Scientist: What catches my eye on the target, UniProt Q6NML5, is a lysine in an arginine-rich loop, which meets two aspartates and a tryptophan of our antibody Fv.

The target sequence is: MFSEVEMARDVAICAKHLNGQSPHQPILCRLLQDLIHEKACREHGFYLGITALKSIGNNKNNNIDNENNHQAKILTFPVSFTCRTFLPARGDILQGTVKKVLWNGAFIRSGPLRYAYLSLLKMPHYHYVHSPLSEDEKPHFQKDDLSKIAVGVVVRFQVLAVRFKERPHKRRNDYYVLATLEGNGSFGPISLTGSDEPYM

The starting design is: VH: QVQLVQSGAEVKKPGASVKVSCKASGYTFTDYDINWVRQATGQGLEWMGWIHPDNGYTGYAQKFQGRVTMTRNTSISTAYMELSSLRSEDTAVYYCARDMYSGYDWEYYYGMDVWGQGTTVTVSS VL: QSVLTQPPSVSAAPGQKVTISCSGSSSNIGNFYVSWYQQLPGTAPKLLIYDNNKRPSGIPDRFSGSKSGTSATLGITGLQTGDEADYYCATWDDSLSGYYVFGGGTKLTVL

Colleague: That is target Lys170. Every structure and binding effect we discuss is computed, not measured. HC and LC mark the binder's heavy and light chains, and numbering runs sequentially along each chain.

Scientist: HC Ser102, in CDR-H3, only grazes target Tyr115. Is the interaction likely to be reinforced by HC Ser102→Phe?

Colleague: No, likely undermined, so the starting design remains the incumbent. The mutant has no reliable pose; perhaps the ring is too bulky here.

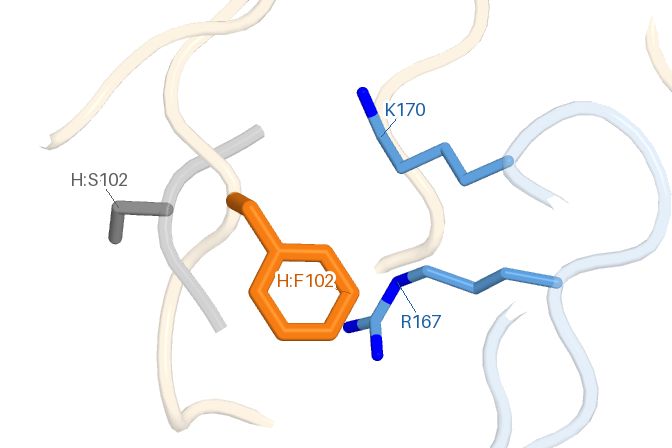
HC Ser102→Phe is shown with target Arg167 and Lys170, the old side chain gray, the new one orange and target residues blue. Each close-up shows one of several predicted models, with close polar atoms joined by dashes; the discussion ignores those that don't recur across predictions.

Scientist: HC His52, in CDR-H2, rests against target His37 and Arg172. HC Trp106, in CDR-H3, touches target Tyr176 and makes a backbone hydrogen bond to Lys165. Is HC His52→Asn/HC Trp106→Asp better, worse or the same as the incumbent?

Colleague: About the same in the prediction, so the incumbent stays. The pose shifts, with HC Asn52 hydrogen-bonding to target His37 and Arg172, and HC Asp106 forming a salt bridge with target Arg163. Contacts lost elsewhere in CDR-H3 may offset those gains.

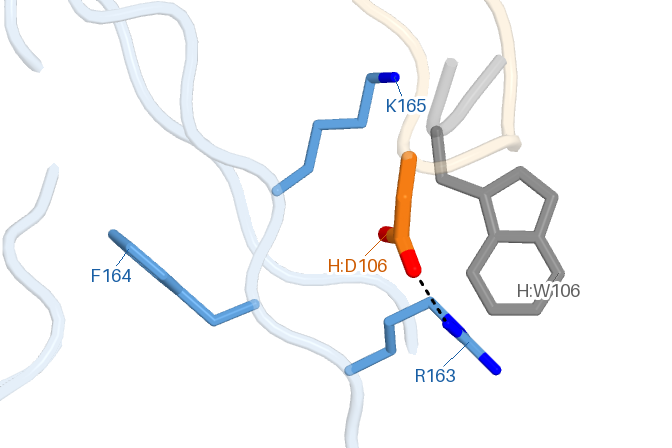
HC Trp106→Asp is shown with target Arg163, Phe164 and Lys165, the old binder overlaid on the new pose.

Scientist: HC Tyr104, in CDR-H3, lies against target Lys100, Phe107 and Tyr115. Would you keep HC Tyr104→Arg or drop it?

Colleague: Drop it; predicted binding suffers greatly, and no dependable pose emerges. Arginine probably sacrifices aromatic packing while bringing positive charge close to a lysine.

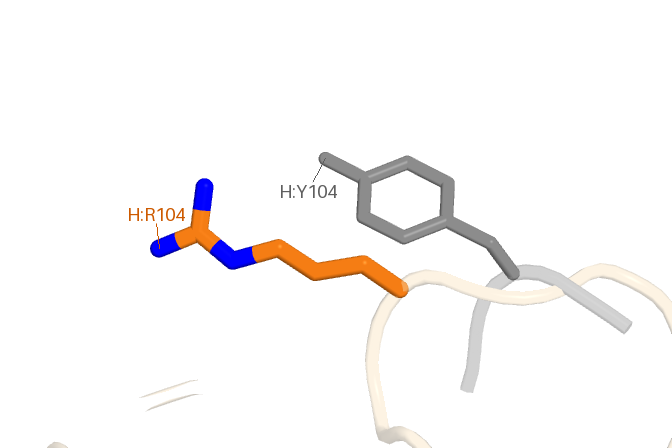
HC Tyr104→Arg is shown with the old binder overlaid on the new pose.

Scientist: LC Phe32, in CDR-L1, contacts target Pro168, while HC His52 still meets target His37 and Arg172. Could you tell me whether HC His52→Asn/LC Phe32→Asn improves affinity?

Colleague: Yes, predicted affinity improves, making this the incumbent. HC Asn52 only brushes the same two residues, and LC Asn32 grazes target His169. LC Trp92 gains packing with target Lys170, while HC Asp99 loses its salt bridge to target Arg167. Smaller side chains may let the loops settle, but neither replacement can take sole credit.

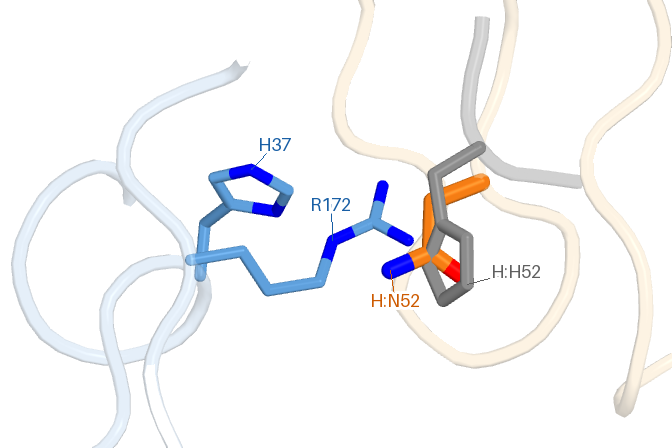
HC His52→Asn is shown with target His37 and Arg172.

Scientist: Given those light touches on target His37, Arg172 and His169, is HC Asn52→Trp/LC Asn32→Phe likely to strengthen binding?

Colleague: No, it is predicted to weaken it sharply, with no trustworthy pose. Tryptophan may crowd a space that accommodates histidine or asparagine, though the restored phenylalanine could contribute.

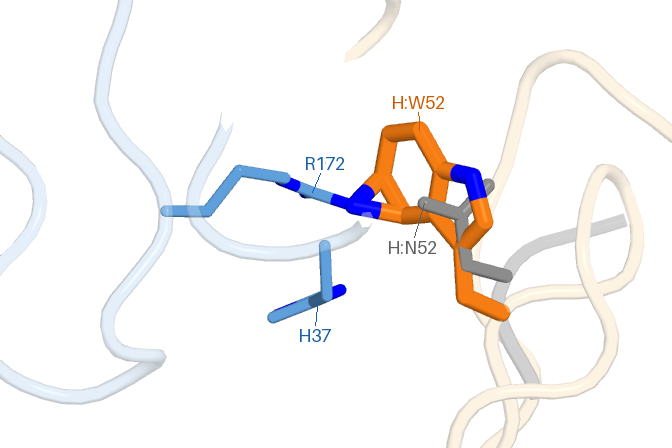
HC Asn52→Trp is shown with target His37 and Arg172.

Scientist: HC Asp54, in CDR-H2, forms a salt bridge with target Arg114, and LC Asn32 skims target His169. Is HC Asp54→Asn/LC Asn32→Phe expected to increase affinity?

Colleague: No; a large decrease is expected, and the binder's placement is uncertain. Asparagine keeps roughly the shape of aspartate without its charge, which suggests the salt bridge matters, although the two replacements aren't separated.

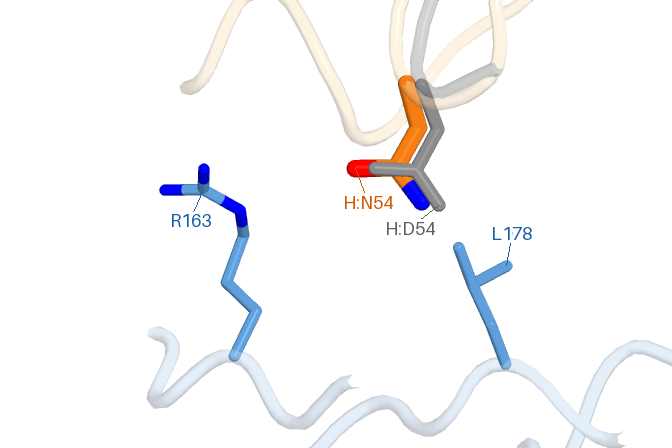
HC Asp54→Asn is shown with target Arg163 and Leu178, the old binder overlaid on the new pose.

Scientist: Starting from those same contacts with target Arg114 and His169, is the interaction likely to be reinforced by HC Asp54→Lys/LC Asn32→Phe?

Colleague: No, it is severely undermined in the prediction. There is no reliable pose to inspect, but lysine would plausibly repel target Arg114. Again, the LC replacement may share the blame.

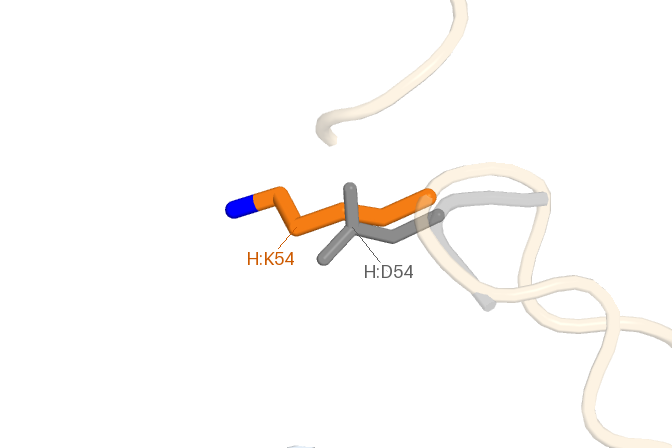
HC Asp54→Lys is shown with the old binder overlaid on the new pose.

Scientist: HC Gly103, in CDR-H3, makes a backbone hydrogen bond to target Tyr176, and LC Asn32 still grazes target His169. Is HC Gly103→Met/LC Asn32→Phe better, worse or the same for binding?

Colleague: Far worse, as modelled, so the incumbent keeps both its new asparagines. No convincing pose appears. The loop may need glycine's small size or flexibility, but I can't disentangle that from the phenylalanine's effect.

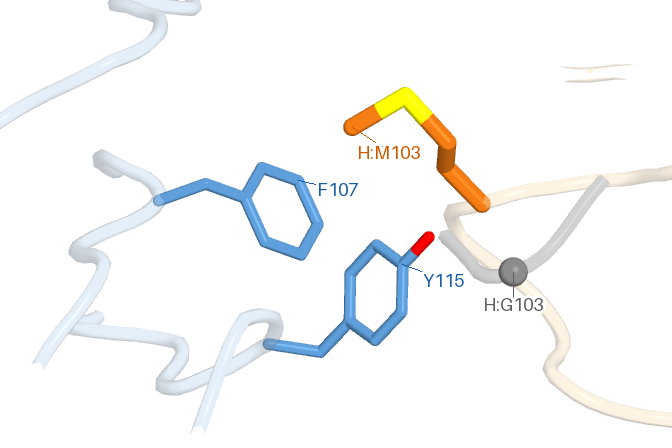
HC Gly103→Met is shown with target Phe107 and Tyr115, the old binder overlaid on the new pose.

Scientist: HC Met100, in CDR-H3, has no consistent contact with the target. Would you keep HC Met100→Glu or drop it?

Colleague: Keep it; predicted binding improves, and it becomes the incumbent. HC Glu100 lies against target Lys170. Neighbouring binder residues gain backbone hydrogen bonds to target Arg167 and Tyr115 while giving up bonds to Lys165. A negative side chain probably suits this basic loop better than neutral methionine.

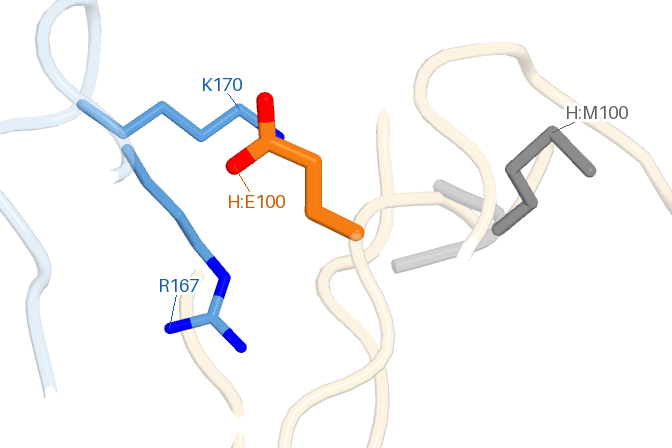
HC Met100→Glu is shown with target Arg167 and Lys170, the old binder overlaid on the new pose.

Scientist: HC Tyr57, in CDR-H2, lies along a target helix at Arg30, Gln33, Asp34 and His37, hydrogen-bonding to Arg30 and Asp34. Could you tell me whether HC Tyr57→Gln improves affinity?

Colleague: No, computed affinity drops steeply, and the pose becomes unreliable. Glutamine can form hydrogen bonds, but presumably cannot replace the broad ring against the helix.

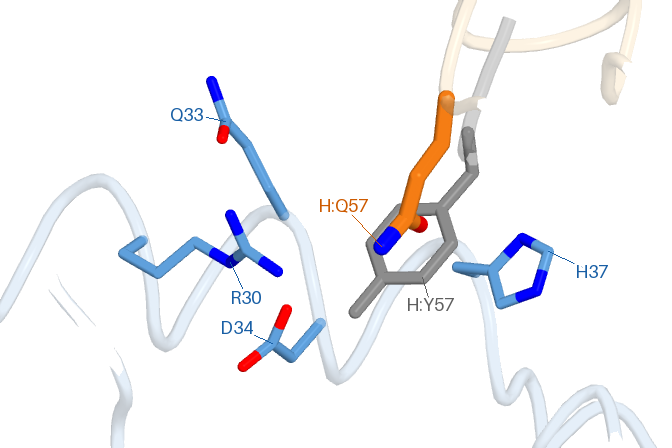
HC Tyr57→Gln is shown with target Arg30, Gln33, Asp34 and His37.

Scientist: HC Asn55, also in CDR-H2, just reaches target Ile36 and His37. Is HC Asn55→Asp likely to strengthen binding?

Colleague: Yes, that is the prediction, and this mutant takes over as incumbent. HC Asp55 presses against target His37, hydrogen-bonds to it and forms a salt bridge with Arg172. That arginine also gains HC Asp54 as a partner while losing HC Asp33. Since the shape hardly changes, the added charge is the likely cause.

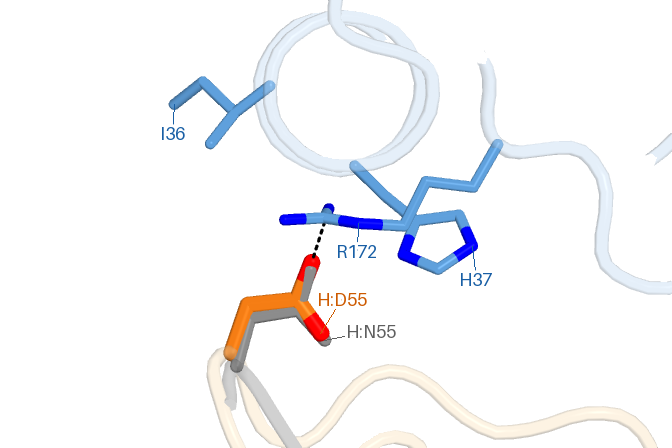
HC Asn55→Asp is shown with target Ile36, His37 and Arg172.

Scientist: HC Ser102 now lightly touches target Tyr115, Arg167 and Tyr176. Is HC Ser102→Trp expected to increase affinity?

Colleague: No; a decrease is expected. The ring contacts target Arg167, Arg172 and Asp174, but the pose shifts. HC Asp54 loses its bridge to target Arg172, and HC Glu100 its packing with target Lys170. Making room for the ring apparently costs more than it returns.

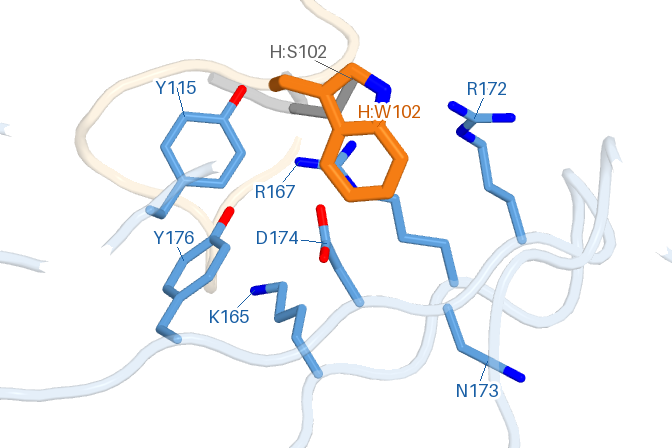
HC Ser102→Trp is shown with target residues including Tyr115, Arg167, Arg172 and Asp174.

Scientist: LC Trp92, in CDR-L3, rests on target His169 and Lys170. Is the interaction likely to be reinforced by LC Trp92→Glu?

Colleague: No, the prediction has it badly undermined. Glutamate touches target Pro168 and His169 and hydrogen-bonds to the histidine, yet the binder moves, and HC Asp54 loses its bridges to target Arg114 and Arg172. The tryptophan may hold the orientation in a way an acid cannot, even beside a basic loop.

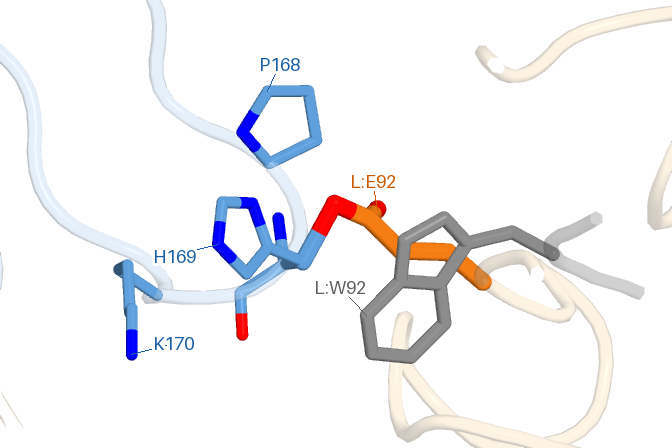
LC Trp92→Glu is shown with target Pro168, His169 and Lys170.

Scientist: Take HC Ser102, with its faint contacts to target Tyr115, Arg167 and Tyr176. Is HC Ser102→Leu better, worse or the same as the incumbent?

Colleague: Worse in predicted binding. Leucine sits against target Arg167 and makes a backbone hydrogen bond to Tyr115. However, target Arg114 trades HC Asp54 for HC Asp31, and HC Tyr101 loses its backbone bond to target Lys165. As with phenylalanine and tryptophan, bulk here seems to disturb the fit.

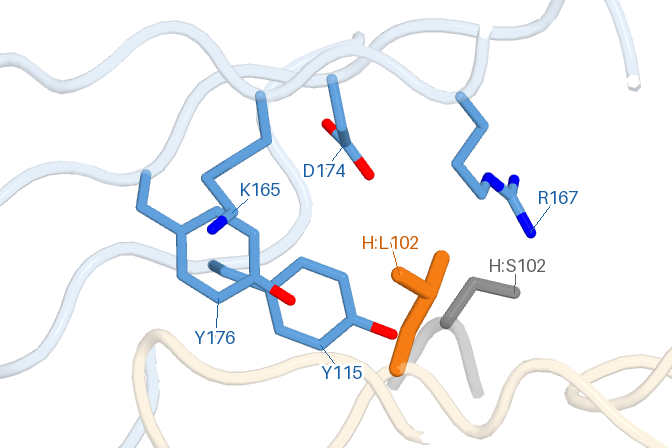
HC Ser102→Leu is shown with target Tyr115, Lys165, Arg167, Asp174 and Tyr176.

Scientist: Which design ranks highest overall?

Colleague: The one carrying HC His52→Asn/HC Asn55→Asp/HC Met100→Glu/LC Phe32→Asn. Its predicted binding is far better than the starting design's, and its interface is modelled with confidence.

Its sequence is: VH: QVQLVQSGAEVKKPGASVKVSCKASGYTFTDYDINWVRQATGQGLEWMGWINPDDGYTGYAQKFQGRVTMTRNTSISTAYMELSSLRSEDTAVYYCARDEYSGYDWEYYYGMDVWGQGTTVTVSS VL: QSVLTQPPSVSAAPGQKVTISCSGSSSNIGNNYVSWYQQLPGTAPKLLIYDNNKRPSGIPDRFSGSKSGTSATLGITGLQTGDEADYYCATWDDSLSGYYVFGGGTKLTVL

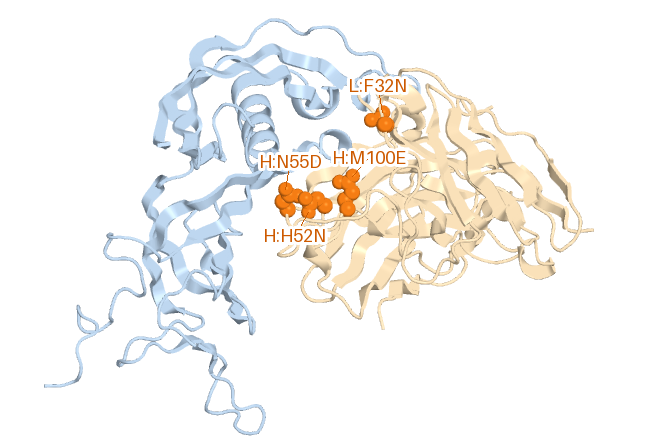
The whole final complex is shown with the target pale blue, the binder pale orange and side chains that differ from the start as orange spheres.

Scientist: So what does this target want from a binder?

Colleague: The predictions favor acids facing its basic residues. HC Asp54 pairs with target Arg114 and Arg172, HC Asp55 with target Arg172, and HC Glu100, in this final model, with target Arg167. HC Asp33 and HC Asp99 both bridge to target Lys170, though no mutant tests them.

They also favor aromatic rings at HC Tyr57 along the target helix, HC Tyr104 against target Phe107 and Tyr115, and LC Trp92 on target His169 and Lys170. Smaller residues suit the places between: serine at HC 102 and, on evidence from paired replacements only, glycine at HC 103 and asparagine at HC 52 and LC 32.

They argue against adding bulk at HC 102, probably against neutralizing or reversing the charge at HC 54, and strongly against trading those aromatic anchors for polar or charged side chains, even when the charge looks complementary.